Interviewer: The target is a transcriptional repressor from Flavobacteriales: MIMVDNKLIDVTFKKYGLRKTSFRKNLFELFHNSLNSLSAKEISLRFSTSADKVSIYRALDSFEKSGLIHKVPDKNNLLRYSLCKSECTPNQHAHDHAHFLCSVCDETFCLDDFTLPSTKSHNGFLINDLKIIMEGTCVSCKSI

The starting binder is a nanobody: EVQLVESGGGLVQAGGSLRLSCVASGILIELYILAWYRQPPGNERDWVATIWRDIIVYADSVKGRFTVSRDNAKNTLYLQMNSLEPEDTATYYCWDKSRRIWGQGTLVTVSS

Predicted complex (target, then binder):
């Protein structure tokens, strides 16, 4: 629905301090229509005829810094993004929280209620970052 | 399988209030764009409101009278309808944008 999408996009971009452009609208819709996280490569392929790589990466950077999307942990060292499930503050996406990967539908969830241990060191190791990925069956897939 | 089930419709006099519920299964409603639509008798479905996370947008015809809310623990979307008018008579549907799935609808009749 064009009118519904425009009103939601307008309010969302205003809330997150994002300039509205035709490409950014389409990128926002891509994230909402996707059931899983997206890599920058997947996004680039989707928009290869309508946007250049620089514009894509600038939009992703702007969306991420605003709190609209966040970087998702990746076992293969690929850069992936997903919509934030809960409200994130600008420039504070990288708070430690667990992610849940549904092995049935491949959706990634942020477990904002799951408290991670706050530790800087353990057994002489300096811990710079903590990433926890849980894998299983989500509520939706479990009820099937 | 994703299912959306509306309830809470009924007959109410003009100026009255009703609260509709949409219970979802197979999805977590907090993650996706959900919407309320309504279909007046003999007409096409009209958009009422859309919710994503804490962002809610309304059609001009219902703004100030209708309120959308969500209970994530119950996986339920609500539509609180106040100051109802006969023009609000319709079958009300909830809708999942990503999967393009409709509920079965719940009938609201507002008598003058």

Where do they meet?

Designer: The binder's CDR2 sets Trp52 against target Phe28, His32, Leu68 and Leu83, and Ile55 and Val57 along the target helix bearing Leu8 and Val11. CDR1 reaches target Phe109 and Val139. Numbering is sequential along each chain, not an antibody scheme. All structures and outcomes here are computed, not measured.

Interviewer: Do glycine 26 to alanine and isoleucine 27 to methionine improve affinity?

Designer: In CDR1, Gly26's backbone hydrogen-bonds to target Ser140, which Ile27 grazes. Yes, predicted affinity is better, and this mutant becomes the parent, the design carried forward. Neither new residue makes a lasting contact, but binder Ile33 gains target Val4, and binder Lys97 bonds to target Met3's backbone, so the benefit may be indirect.

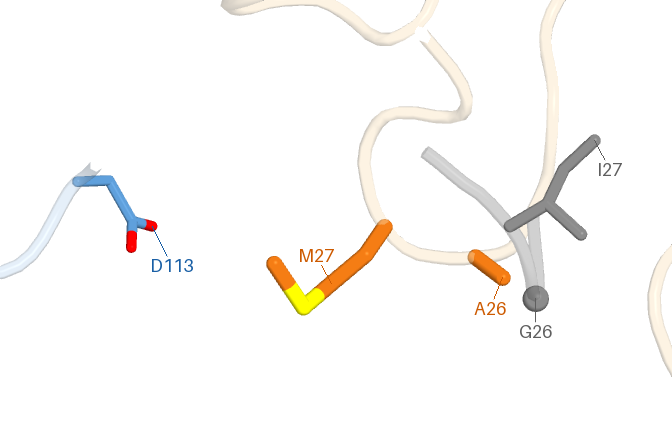
Glycine 26 to alanine and isoleucine 27 to methionine near target Asp113, with the old binder overlaid on the new pose, old side chains gray, new ones orange and target residues blue. Only one of the repeated predictions is pictured each time, with dashes for its possible hydrogen bonds; the text goes by what most predictions agree on, which may be fewer bonds.

Interviewer: With tyrosine 32 to leucine, leucine 34 to methionine and serine 98 to glutamine, does binding drop?

Designer: Tyr32 rests on target Leu35, Leu34 has no settled partner, and CDR3's Ser98 brushes target Ile2, His32 and Leu35. Yes, predicted binding drops. Both Leu32 and Gln98 lose target Leu35, which may be the cost.

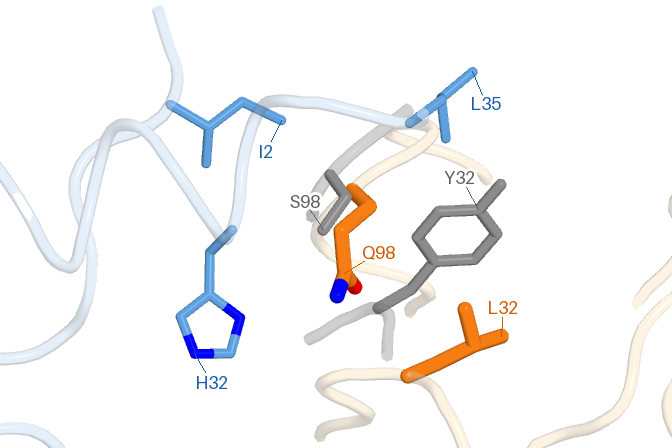
Serine 98 to glutamine and tyrosine 32 to leucine, with target Ile2, His32 and Leu35.

Interviewer: Would isoleucine 55 to valine and tyrosine 58 to arginine help or hurt?

Designer: Ile55 lies against target Leu8, Val11, Thr12 and Lys15, while Tyr58's backbone bonds to target Lys7. Neither, really, in the prediction, so the parent stays. Valine loses only Lys15 and arginine keeps the backbone bond, apparently preserving enough.

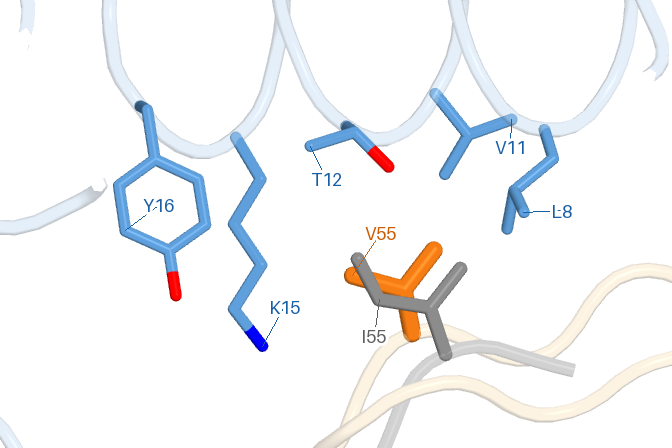
Isoleucine 55 to valine, with target Leu8, Val11, Thr12 and Lys15.

Interviewer: After glutamate 30 to tyrosine and arginine 53 to serine, does it bind more or less avidly?

Designer: CDR1's Glu30 skims target Ser86; Arg53 hydrogen-bonds to target Tyr16 and the backbone of Cys84. Far less avidly, the prediction suggests, with no reliable pose. Serine is probably too short for arginine's bonds, though Tyr30 may contribute.

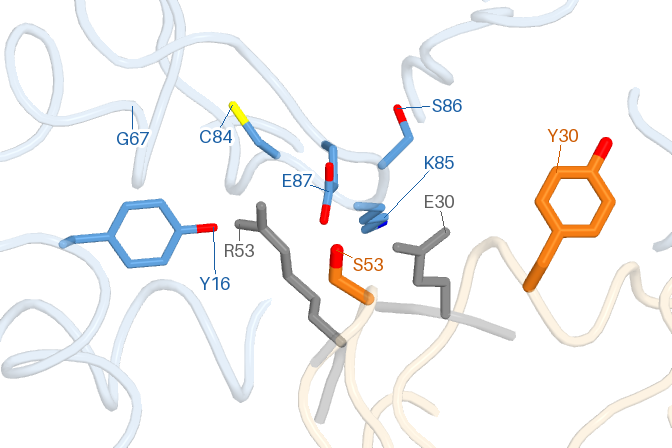
Arginine 53 to serine and glutamate 30 to tyrosine, with target Tyr16, Cys84 and Ser86.

Interviewer: Do tyrosine 32 to threonine and arginine 53 to tyrosine give better affinity than the parent's?

Designer: The old pair contacts target Leu35, Tyr16 and Cys84. No, predicted affinity is far poorer, and the binder's placement is uncertain. A rigid ring probably cannot mimic arginine's flexible, multiple hydrogen-bond donors, and threonine offers less packing surface.

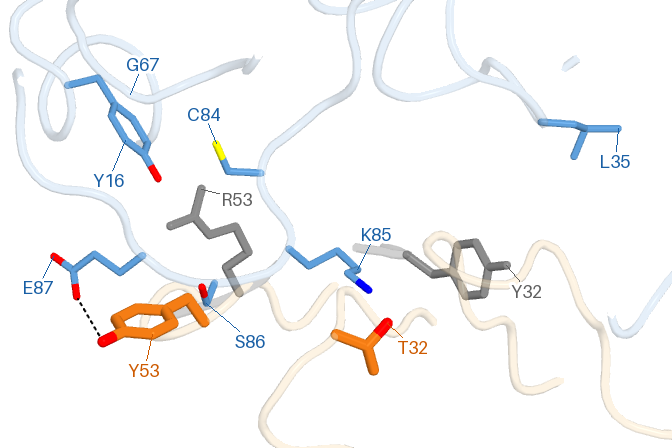
Arginine 53 to tyrosine and tyrosine 32 to threonine, with target Tyr16, Leu35 and Cys84.

Interviewer: Judge arginine 53 to leucine with arginine 100 to lysine: does binding drop?

Designer: Arg53 holds target Tyr16 and Cys84; CDR3's Arg100 just reaches target Met1 and Ile2. Yes, modelled binding drops. Leu53 leans on target Lys85, Lys100 has no stable contact, and binder Lys97 gains a salt bridge to target Asp5. The lost hydrogen bonds plausibly outweigh the gains.

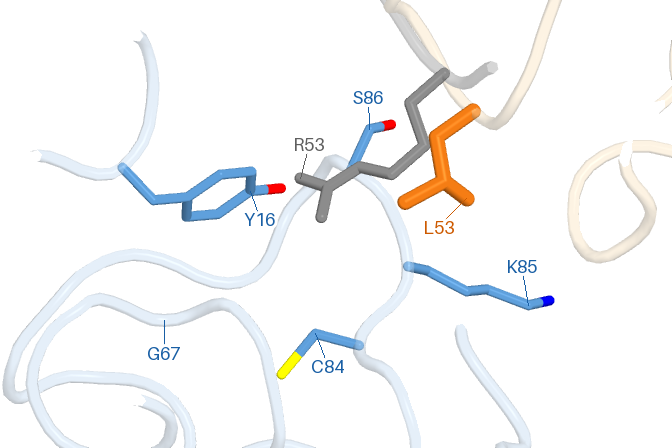
Arginine 53 to leucine, with target Tyr16, Cys84 and Lys85.

Interviewer: Would tryptophan 52 to histidine and arginine 53 to glutamine help or hurt?

Designer: Beside Arg53's bonds, Trp52 fills a pocket of target Leu8, Thr12, Phe28, His32, Leu68 and Leu83. They are predicted to hurt badly, leaving no trustworthy pose. Smaller, more polar histidine probably suits this largely hydrophobic pocket poorly, and glutamine lacks arginine's reach.

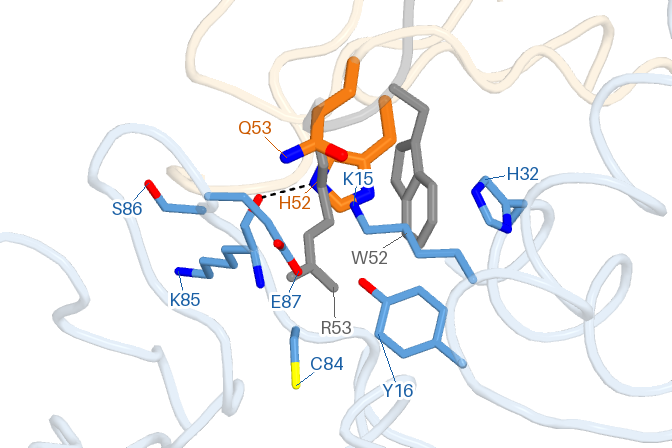
Tryptophan 52 to histidine and arginine 53 to glutamine, with target Tyr16, His32 and Cys84.

Interviewer: After tyrosine 58 to threonine and arginine 100 to glycine, is binding more or less avid?

Designer: Tyr58 has its backbone bond to target Lys7, and Arg100 grazes the target's N-terminus. Less avid, by prediction. The bond survives, Gly100 loses touch, and binder Lys97 pairs with target Asp5. These contacts don't readily explain the decline.

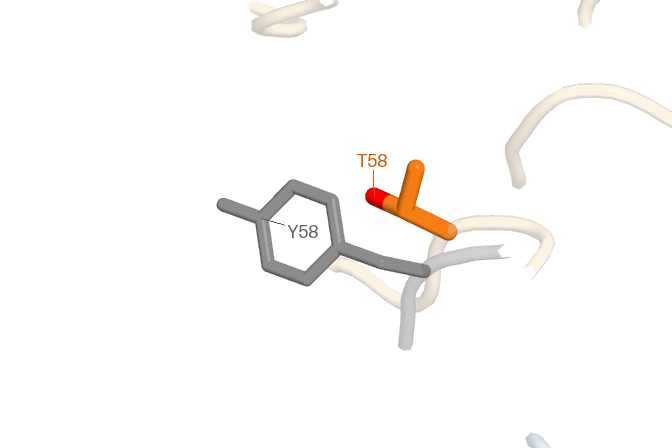
Tyrosine 58 to threonine, with no target residue near enough to draw.

Interviewer: Do methionine 27 to leucine, tryptophan 52 to arginine and arginine 53 to glutamine improve affinity?

Designer: Met27 has no regular partner, Trp52 occupies the pocket, and Arg53 bonds beside it. No, expected affinity is far poorer, with no dependable pose. Burying a charge among hydrophobic residues is a likely penalty, on top of losing Arg53.

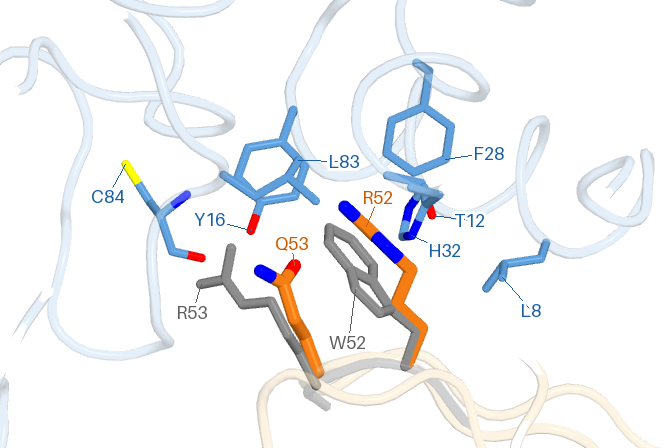
Tryptophan 52 to arginine and arginine 53 to glutamine, overlaid on the parent's pose, with target Tyr16, Phe28 and Leu83.

Interviewer: Take tyrosine 32 to phenylalanine, isoleucine 55 to threonine and arginine 100 to tryptophan. Does binding drop?

Designer: The originals meet the target's Leu35, Leu8 helix and N-terminus, respectively. Yes, predicted binding drops steeply, and the pose is unresolved. Since similarly shaped valine is tolerated at 55, threonine's polarity is a suspect, but so are both other substitutions.

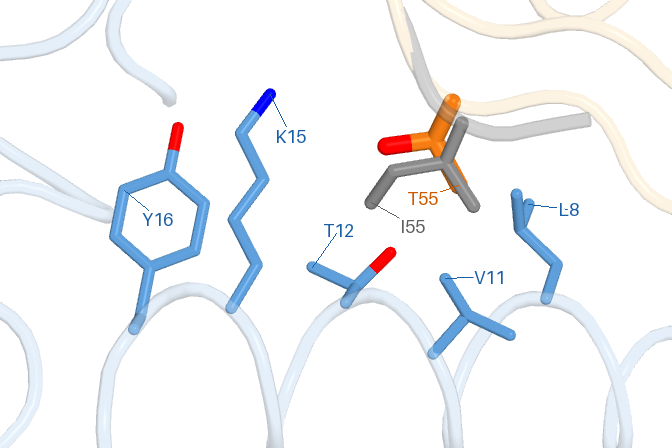
Isoleucine 55 to threonine, with target Leu8, Val11 and Thr12.

Interviewer: Would tryptophan 52 to tyrosine, arginine 53 to valine and aspartate 54 to tyrosine help or hurt?

Designer: Next to Trp52's pocket and Arg53's bonds, Asp54 forms a salt bridge with target Lys15. They hurt greatly in the model, and no convincing pose emerges. Replacing three adjacent contact residues probably disrupts too much of CDR2.

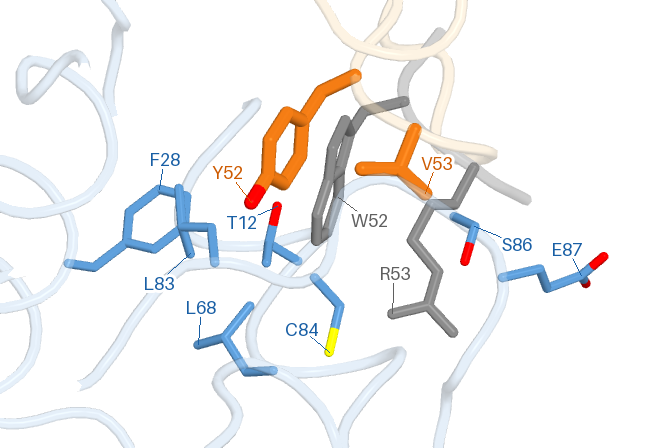
Tryptophan 52 to tyrosine and arginine 53 to valine, with target Phe28, Leu68, Leu83 and Cys84.

Interviewer: After isoleucine 33 to serine and aspartate 54 to serine, does it bind more or less avidly?

Designer: CDR1's Ile33 touches target Val4, Leu8 and His32; Asp54 pairs with target Lys15. Apparently neither: predicted binding looks unchanged, and the parent stays. Ser33 hydrogen-bonds to target His32, and Ser54 to target Lys15 and Glu87. Binder Leu28, Tyr32 and Trp47 gain target Val139, Glu107 and Val4, respectively, while binder Lys97 loses its bond to target Met3. Gains and losses may cancel.

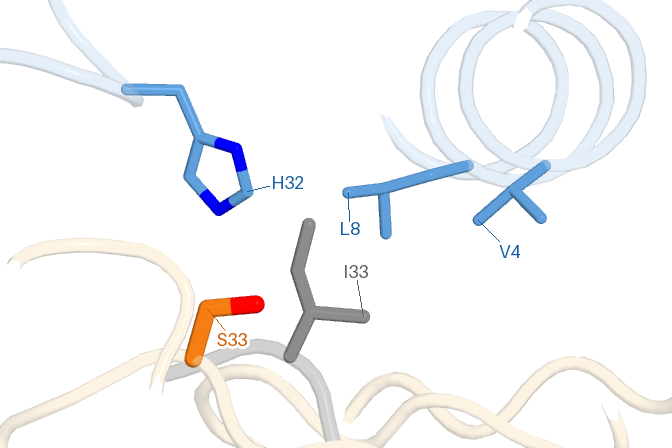
Isoleucine 33 to serine, with target Val4, Leu8 and His32.

Interviewer: Do arginine 53 to isoleucine, isoleucine 55 to leucine and serine 98 to glutamine improve affinity?

Designer: Arg53 bonds to target Tyr16 and Cys84, Ile55 lines the helix, and Ser98 makes glancing contacts. No, computed affinity is far poorer, without a credible pose. Isoleucine's side chain cannot hydrogen-bond, which may explain part of it.

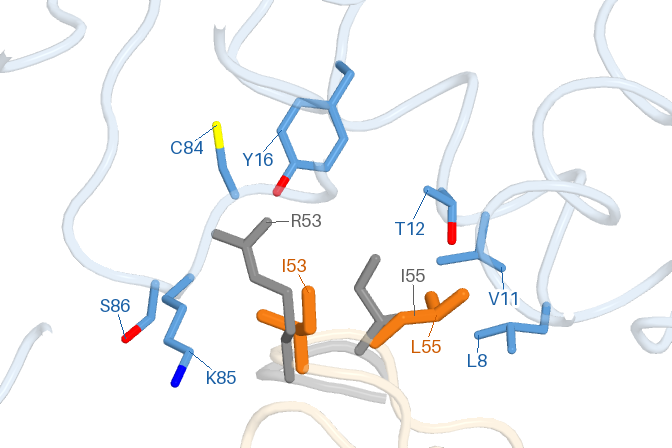
Arginine 53 to isoleucine and isoleucine 55 to leucine, overlaid on the parent's pose, with target Val11, Tyr16 and Cys84.

Interviewer: Judge isoleucine 33 to serine, tryptophan 52 to phenylalanine and lysine 97 to tyrosine: does binding drop?

Designer: Ile33 touches target Val4, Leu8 and His32, Trp52 fills the pocket, and CDR3's Lys97 contacts target Ile2 and Met3. No, predicted binding climbs sharply, making this the parent. Phe52 keeps the pocket contacts except target Thr12. Ser33 hydrogen-bonds to target His32, and Tyr97 rests against it too. Binder Leu28 and Tyr32 again gain target Val139 and Glu107. Surrounding that histidine while keeping a nonpolar ring in the pocket may be the reason, though no substitution is isolated.

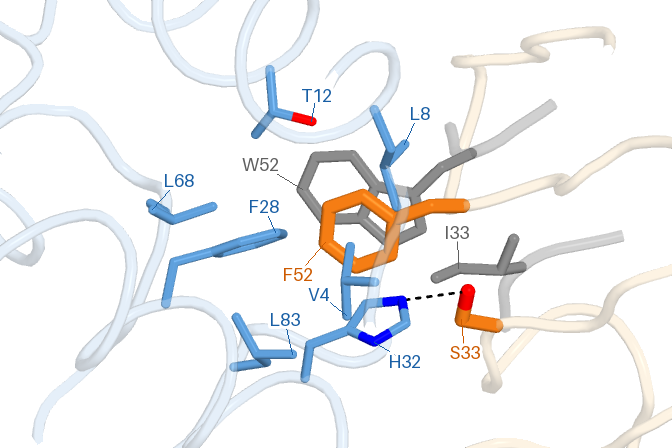
Tryptophan 52 to phenylalanine and isoleucine 33 to serine, with target Leu8, Phe28, His32 and Leu83.

Interviewer: Would tyrosine 32 to methionine and phenylalanine 52 to valine help or hurt?

Designer: Tyr32 now lies against target Lys85 and bonds to target Glu107; Phe52 sits in the pocket. They hurt severely in the prediction, leaving the pose in doubt. Valine probably underfills the pocket, and methionine lacks tyrosine's hydroxyl.

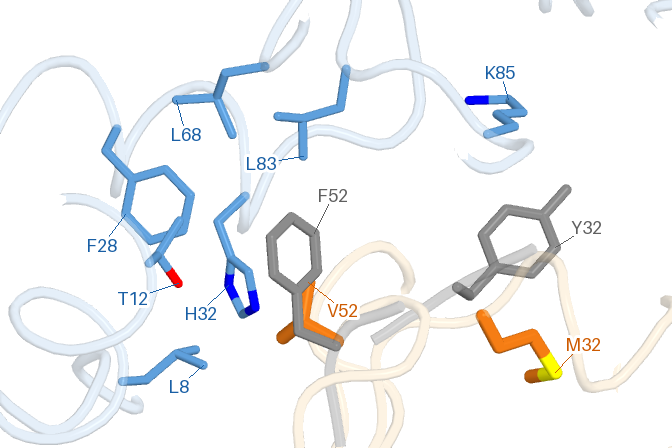
Phenylalanine 52 to valine and tyrosine 32 to methionine, overlaid on the parent's pose, with target Phe28, Leu83 and Lys85.

Interviewer: Which design is best overall?

Designer: The one carrying Ala26, Met27, Ser33, Phe52 and Tyr97, predicted to bind far better than the start, with a confidently modelled interface: EVQLVESGGGLVQAGGSLRLSCVASAMLIELYSLAWYRQPPGNERDWVATIFRDIIVYADSVKGRFTVSRDNAKNTLYLQMNSLEPEDTATYYCWDYSRRIWGQGTLVTVSS

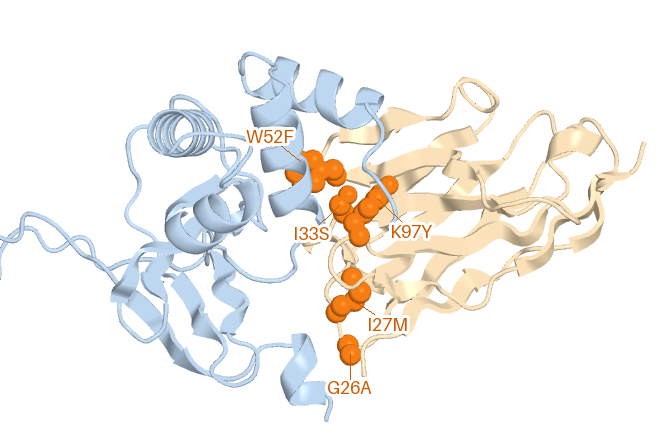
The final complex, target pale blue and binder pale orange, with side chains that differ from the start as orange spheres.

Interviewer: What does this target want from a binder?

Designer: In CDR2, the predictions favor a large hydrophobic ring at 52, arginine at 53 for target Tyr16 and Cys84, and isoleucine or valine at 55 against the helix. They also favor keeping binder Tyr32, and combining Ser33, Phe52 and Tyr97 around target His32. They disfavor small, polar or charged residues at 52, and every mutant replacing binder Tyr32 or Arg53 fares worse, although each carries other substitutions too.